# Exploring a minibinder interface with a DUF5615 protein

The target is a DUF5615 domain-containing protein from Acidimicrobiales.

Target sequence: MKFLIDQNRSPRLAELLRDGGHDAVHTLELGLERAPDDELLVLAASQERIIVSGDTDFGALLALRDRRSPSVVLFRSRHTFTADDQYALIRDHLDDIAPDLEAGAVVVITDDRIRVRRLPLLHDEQQ

Starting minibinder: QFEDFLEYLKSFDPKAKEIFKKNFDDFFDDFFNADDEEEISSEAFSKAFSEFLEKVKKEIKENQ

Backbone model:
């Protein structure tokens, strides 16, 4: 799968995902560490990349703009996860959540659960 | 329509942006951490988000 790792996550997470056979890039590697979240959303959607972040601002933008993509994985923990912990959580659950991530979803990972919400957040998919 | 709200927030001072972000963090965490949330329709999320936006607008005005 393809990932874009936000600045608030370690570049090591991108390395671990690449070692696991994924196409992962960190915003620092693209020179986009200061890019607005709107720009990152557009880039990720155009490249079919899943954003990995801890910042709820991506959720706000997905809702406010009624977006169907990109998918976002958000780490929302009261404890600090290491990059290795974050990789293990993605690795261990990817088969279960991959259909949602491919269709367009927000995946929220907390201390004790993983929650998935399909995009668009504000209304049902129109046919 | 919702982009118009973002542009509306950009016209306020940094305090208004801080009020929005703080309230959104709480809203987002509460919404996604609900224990018995078996199914959430788009209508349920849309209603909750609209109520959240009204709360933020009121709080911003109270701090002016």
């Amino acid at each position: 799968m393809k990932f874009l790792i936000d600045q608030n996550r370690s570049p090591r997470l991108a390395e671990l995902l690449r070692d696991g056979g994924h196409d992962a890039v960190h915003t620092l590697e693209l020179g986009l560490e200061r890019a607005p979240d709107d720009e990152l959303l557009v880039l990720a959607a155009s490249q079919e990349r899943i954003i990995v972040s801890g910042d709820t601002d991506f959720g706000a933008l997905l809702a406010l703009r009624d977006r169907r993509s990109p998918s976002v994985v958000l780490f929302r923990s009261r404890h600090t996860f290491t990059a290795d912990d974050q990789y293990a959580l993605i690795r261990d659950h990817l088969d279960d959540i991959a259909p949602d991530l491919e269709a367009g979803a927000v995946v929220v990972i907390t201390d004790d659960r993983i929650r998935v919400r399909r995009l668009p957040l504000l209304h049902d998919e129109q046919q | 329509q919702f982009e118009d709200f973002l542009e509306y927030l950009k016209s306020f001072d940094p305090k208004a942006k801080e009020i929005f972000k703080k309230n959104f963090d709480d809203f987002f965490d509460d919404f996604f951490n609900a224990d018995d949330e078996e199914e959430i329709s788009s209508e349920a999320f849309s209603k909750a988000f609209s109520e959240f936006l009204e709360k933020v607008k009121k709080e911003i005005k109270e701090n002016q």

All structures and binding effects described here are plausible predictions, computed rather than measured.

## Mutant 1

Changing binder Ser42 to Pro, Ser46 to Ala and Phe49 to Leu reduces predicted binding. In the starting design, these helix 3 residues respectively hydrogen-bond to target Asp124, rest against Leu122, and cover Ala63, Leu64 and Leu122. The mutant cannot be placed reliably, though proline may strain the helix and leucine offers less hydrophobic surface.

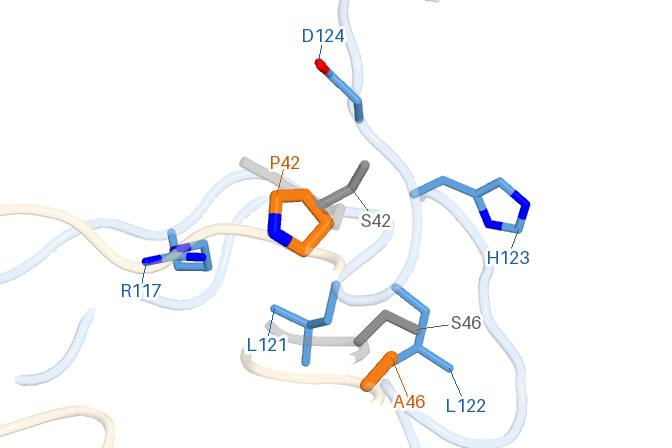
Ser42 to Pro and Ser46 to Ala near target Leu122, His123 and Asp124, with old side chains gray, new ones orange and target residues blue. These views use one predicted model apiece and draw its polar contacts as dashes; the text follows the consensus of the predictions, so the two can differ.

## Mutant 2

Predicted affinity decreases with Phe24 to Met, Phe32 to Gln and Asp35 to Ser. Originally, the helix 2 rings lie against the target, Phe24 on Thr56, Gly59 and Ala60, and Phe32 on Val108 and Arg117. Loop residue Asp35 pairs with target Arg113. No dependable pose emerges, perhaps because both rings and the charge are gone.

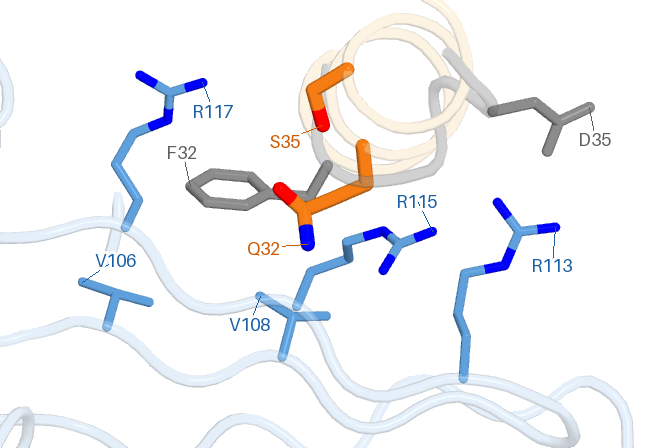
Phe32 to Gln and Asp35 to Ser beside target Val108, Arg113 and Arg117.

## Mutant 3

Phe5 to Tyr, Asp29 to His and Phe45 to Tyr are together predicted to be deleterious, so the starting design stays. Phe5 only grazes target Leu64, but Asp29 forms a salt bridge with Arg76, and Phe45 sits against Ala63, Leu121 and Leu122. The new pose is uncertain. Losing the acid or putting a hydroxyl among nonpolar groups could be responsible.

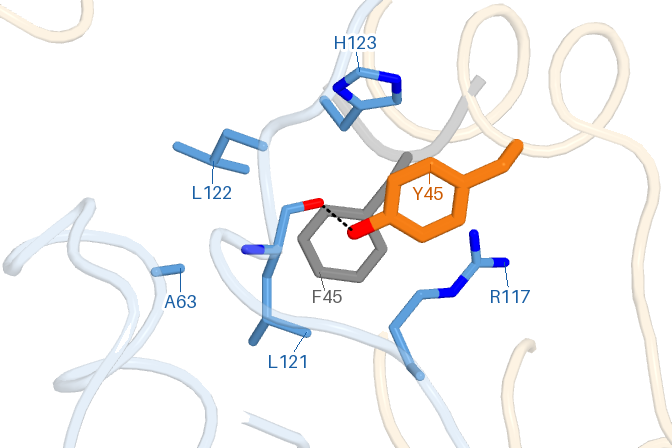
Phe45 to Tyr near target Ala63, Leu121 and Leu122.

## Mutant 4

With Phe2 to Tyr, Phe12 to Lys and Ser42 to Ala, predicted binding is improved. Tyr2 keeps the packing on target Leu64 and Leu122, while position 12 makes no lasting contact either way. Ala42 stays against target His123 and Asp124 but loses serine's hydrogen bonds, and binder Asn33 now meets target Thr110. These contacts do not clearly explain the gain. All three substitutions carry forward.

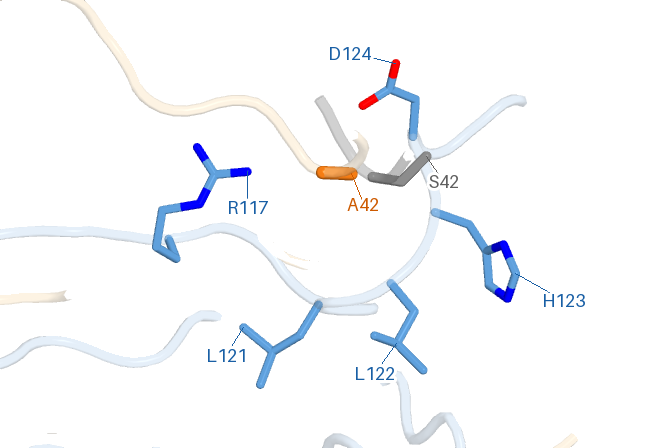
Ser42 to Ala beside target His123 and Asp124.

## Mutant 5

Glu3 to Asp, Asp29 to Asn and Phe32 to Tyr lower predicted affinity relative to mutant 4. Position 3 remains peripheral, and Tyr32 still covers target Val108 and Arg117, adding Arg115. Asn29, however, offers target Arg76 a neutral hydrogen bond in place of a salt bridge, and binder Lys21 loses its hydrogen bond to target Thr56. Weaker polar pairing is a possible cause.

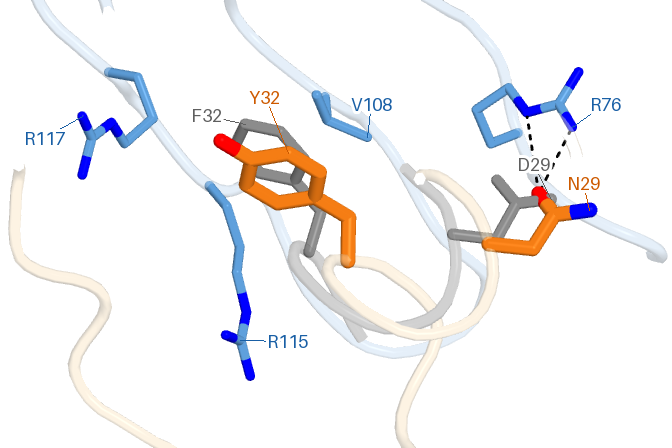
Asp29 to Asn and Phe32 to Tyr with target Arg76, Val108 and Arg117.

## Mutant 6

Phe31 to Tyr, Ile40 to Phe and Ser46 to Ala greatly increase predicted affinity, making this the best design so far. Phe31 had no stable contact, whereas Tyr31 packs against target Arg117 and hydrogen-bonds to it. Loop residue Phe40 spreads over target Arg115, Val116 and Arg117, where isoleucine only brushed the arginines. Ala46 remains on target Leu122.

Nearby, binder Phe32 reaches target Val106, and Asn33 trades Thr110 for a backbone hydrogen bond to Arg113. Aromatic rings pair well with arginine's flat, charged group, which may explain the gain, though no substitution is tested alone.

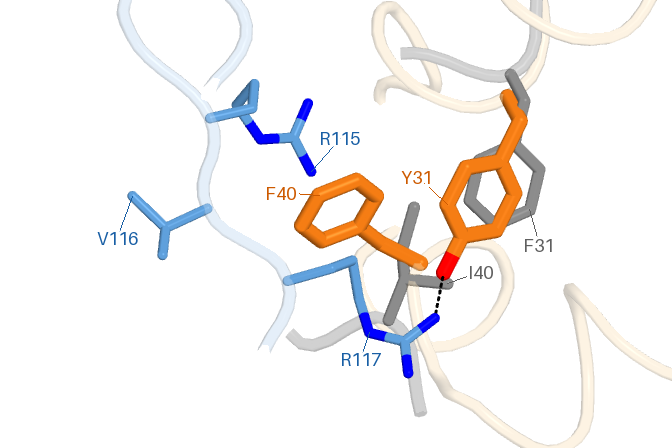
Phe31 to Tyr and Ile40 to Phe beside target Arg115, Val116 and Arg117.

## Mutant 7

Predicted binding is sharply reduced by Leu6 to Glu, Asp29 to Gly and Tyr31 to Pro. The original side chains supply packing on target Leu64 and Arg65, the Arg76 salt bridge and the Arg117 hydrogen bond, respectively. No reliable pose remains. Besides removing those groups, the mutant puts glycine and proline into helix 2, which may destabilize it.

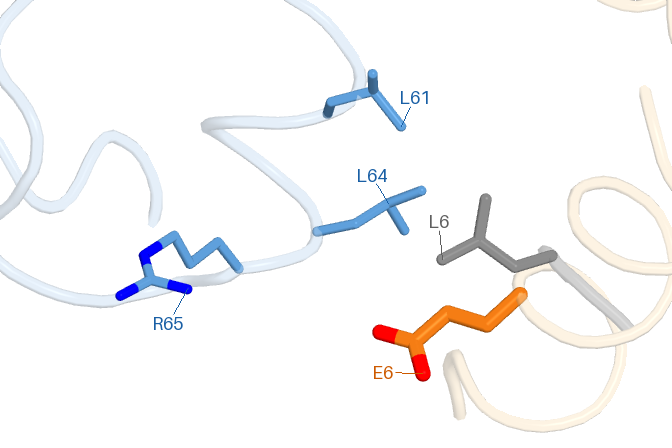
Leu6 to Glu near target Leu61, Leu64 and Arg65.

## Mutant 8

Combining Phe32 to Tyr, Phe45 to Ile and Phe49 to Asn is predicted to be strongly deleterious. Tyr32 retains only target Val108, and Ile45 leaves the Ala63, Leu121 and Leu122 patch. Asn49 hydrogen-bonds to the target's Leu122 backbone but abandons Ala63 and Leu64. The binder shifts, gaining contact with target Asp66 and losing Lys21's salt bridge to Asp55. The new contacts apparently cannot replace the aromatic packing.

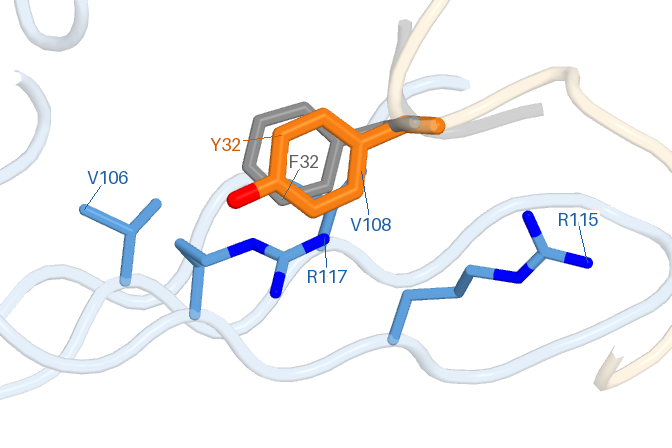
Phe32 to Tyr near target Val106, Val108, Arg115 and Arg117.

## Mutant 9

Asp4 to Glu, Phe32 to Met and Ala42 to Ser cause a large decrease in predicted affinity. Position 4 stays clear of the target, and Ser42 regains a hydrogen bond to the Asp124 backbone. Met32 touches target Val108, Arg115 and Arg117, but loses Val106 and the backbone hydrogen bond to Arg115. A flexible chain may fill this site less well than a ring.

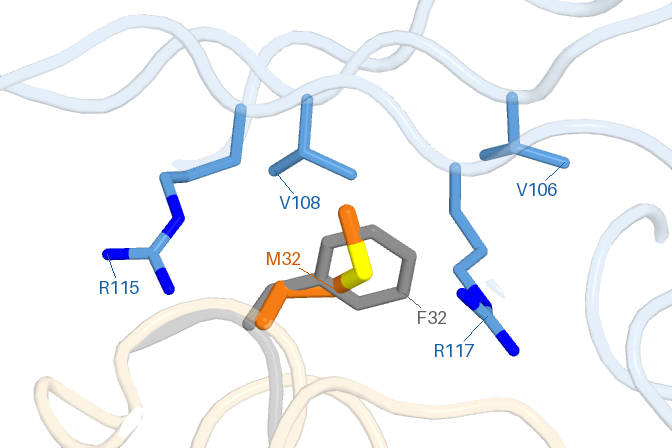
Phe32 to Met beside target Val106, Val108, Arg115 and Arg117.

## Mutant 10

With Tyr31 to Trp, Phe32 to Met and Ala42 to Pro, predicted binding is much reduced. Trp31 only skims target Arg117, without tyrosine's hydrogen bond, and Met32 keeps just Val108. Pro42 preserves alanine's contacts, but binder Asn33, Phe40 and Phe45 lose target Arg113, Val116 and Ala63, respectively. The loosening seems to spread beyond the substituted sites.

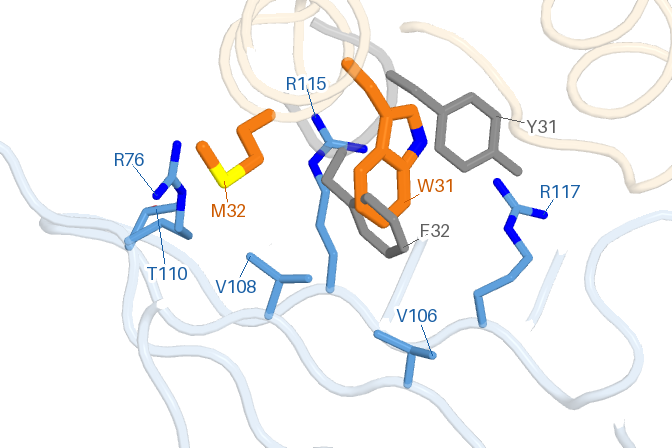
Tyr31 to Trp and Phe32 to Met near target Val106, Val108 and Arg117.

## Mutant 11

Phe20 to Gly, Phe32 to Tyr and Phe45 to Leu lower predicted affinity steeply, and mutant 6 remains the best design so far. The three rings had covered target Ala60, the Val106 and Val108 strand, and the patch around Leu121. With no trustworthy pose, the cause is uncertain, but glycine removes a whole side chain and may weaken helix 2.

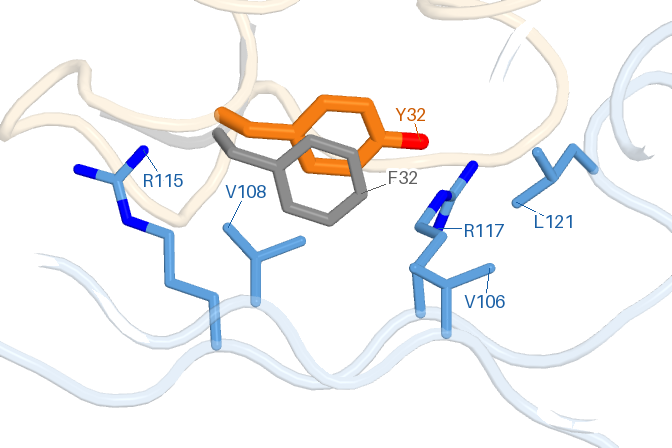
Phe32 to Tyr with target Val106, Val108, Arg117 and Leu121.

## Mutant 12

Ala34 to Gln, Glu43 to Lys and Lys61 to Glu are jointly predicted to be beneficial, and all carry forward. Loop residue Gln34 keeps alanine's backbone hydrogen bond to target Arg115. Neither charge reversal in helix 3 makes a lasting target contact, so the contacts leave this improvement unexplained.

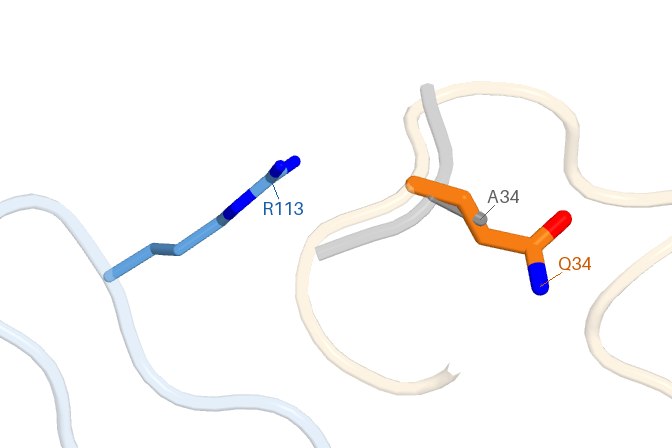
Ala34 to Gln near target Arg113.

## Mutant 13

Compared with mutant 12, predicted affinity decreases markedly with Phe28 to His, Phe32 to Glu and Phe49 to Ile. Phe28 had nestled against target Thr56, Leu74 and Val108, next to Phe32, while Phe49 covered Ala63, Leu64 and Leu122. The mutant has no well-defined placement. Polar side chains probably suit the strands' leucine and valines poorly.

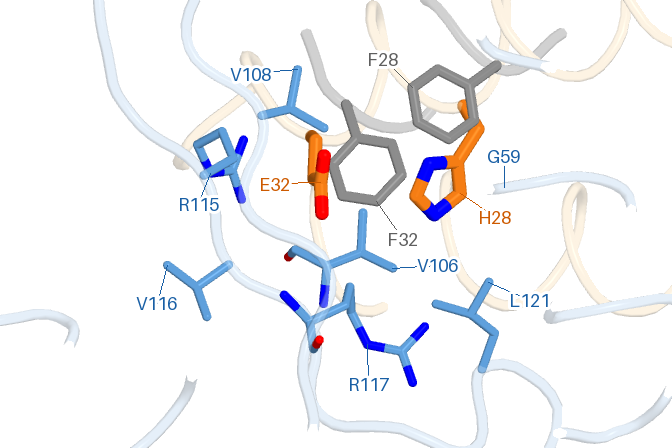
Phe28 to His and Phe32 to Glu, overlaid on the earlier design's pose, near target Val106, Val108 and Arg117.

## Mutant 14

Pro14 to Asp, Lys22 to Asp and Asn63 to Gln leave predicted binding essentially unchanged. None of these binder positions engages the target before or after. Binder Lys10 comes near the similarly charged target Arg65, with no evident net cost. The substitutions are not kept.

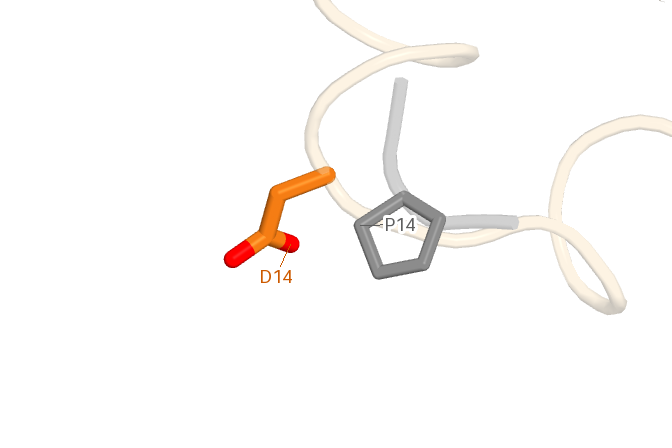
Pro14 to Asp, with no target residue close enough to draw.

## Mutant 15

Phe24 to Tyr, Phe28 to His and Phe49 to Leu are predicted to be highly deleterious as a set. Phe24 had lain against target Thr56, Gly59 and Ala60, where a hydroxyl may not fit. The other substitutions make the ring over target Leu74 polar and shrink the side chain over Leu64. These explanations are tentative, since no convincing pose is found.

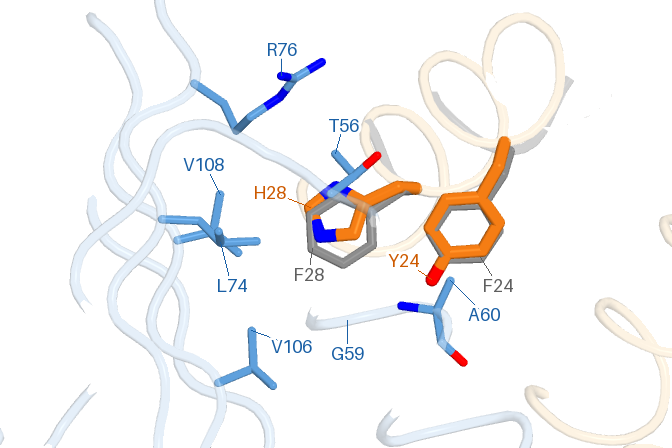
Phe24 to Tyr and Phe28 to His near target Thr56, Gly59, Ala60 and Leu74.

## Mutant 16

Glu3 to Lys, Phe40 to Arg and Ala42 to Ser greatly reduce predicted binding. Lys3 loses the salt bridge that Glu3 makes with target Arg65 in the best design so far. Arg40 forms a backbone hydrogen bond with target Arg117 but replaces aromatic packing with a positive charge beside Arg115.

Binder Asp25, Tyr31 and Phe32 also lose interactions with target Arg76, Arg117 and Val106. Ser42's restored hydrogen bonds to target Asp124 and a new Asp35 salt bridge to target Arg115 apparently do not compensate.

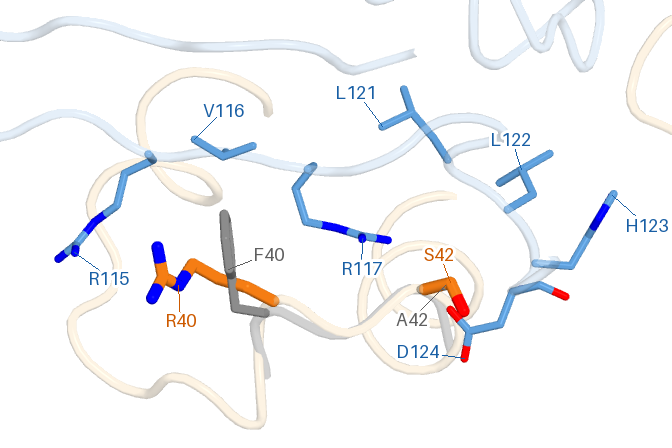
Phe40 to Arg and Ala42 to Ser beside target Arg115, Arg117, His123 and Asp124.

## Mutant 17

Predicted affinity falls substantially with Gln1 to Tyr, Asp25 to Ser and Phe32 to Tyr. Position 1 loses only glancing contacts. Asp25 had bonded to target Thr56 and formed a salt bridge with Arg76, whereas serine merely hydrogen-bonds to Arg76. Tyr32 loses target Val106 and the backbone bond to Arg115, and binder Lys21 releases target Asp55 and Thr56. Both polar pairing and packing seem to suffer.

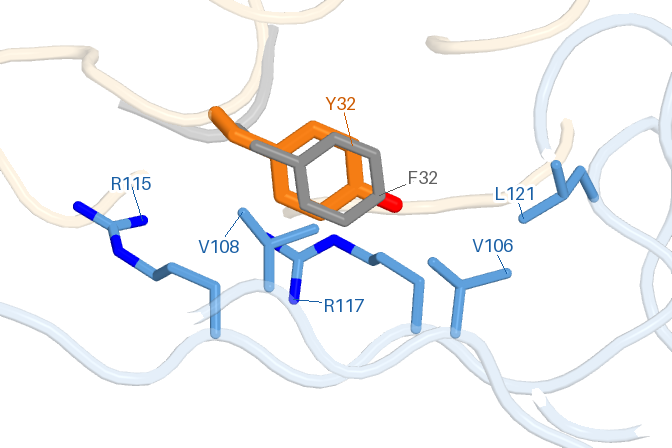
Phe32 to Tyr near target Val106, Val108, Arg115 and Arg117.

## What the predictions favor

The best design overall is mutant 12, which includes the substitutions from mutants 4 and 6. It has a confidently modelled interface and much higher predicted affinity than the start.

Final sequence: QYEDFLEYLKSKDPKAKEIFKKNFDDFFDDYFNQDDEEEFSAKAFAKAFSEFLEKVKKEIEENQ

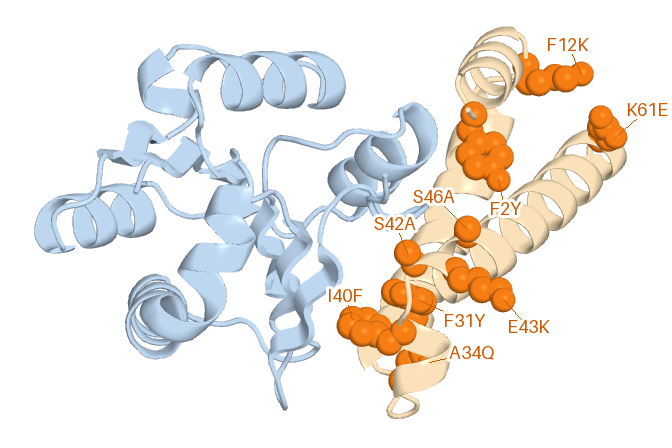
The final complex, with the target pale blue, the binder pale orange and side chains that differ from the start as orange spheres.

Because substitutions come in groups, preferences at single positions are inferences. The predictions favor phenylalanine at binder positions 24, 28 and 32, covering target Gly59, Ala60, Leu74, Val106 and Val108. They also favor it at 45 and 49, over target Ala63, Leu64, Leu121 and Leu122, with Tyr2 and Leu6 adding packing on Leu64. Every mutant replacing one of those five phenylalanines has reduced predicted binding, even when the replacement is tyrosine.

The target's arginines appear to want aromatic or acidic partners: binder Tyr31 and Phe40 at Arg117, Asp25 and Asp29 at Arg76, Glu3 at Arg65, Asp35 at Arg113 and Glu37 at Arg115. Binder Lys21 complements target Asp55 and Asp57, while alanine suffices at binder positions 42 and 46.

The predictions argue against shrinking the central rings or making them polar, neutralizing the acids at Arg76, placing positive charge at binder positions 3 and 40, and introducing glycine or proline into the contacting helices.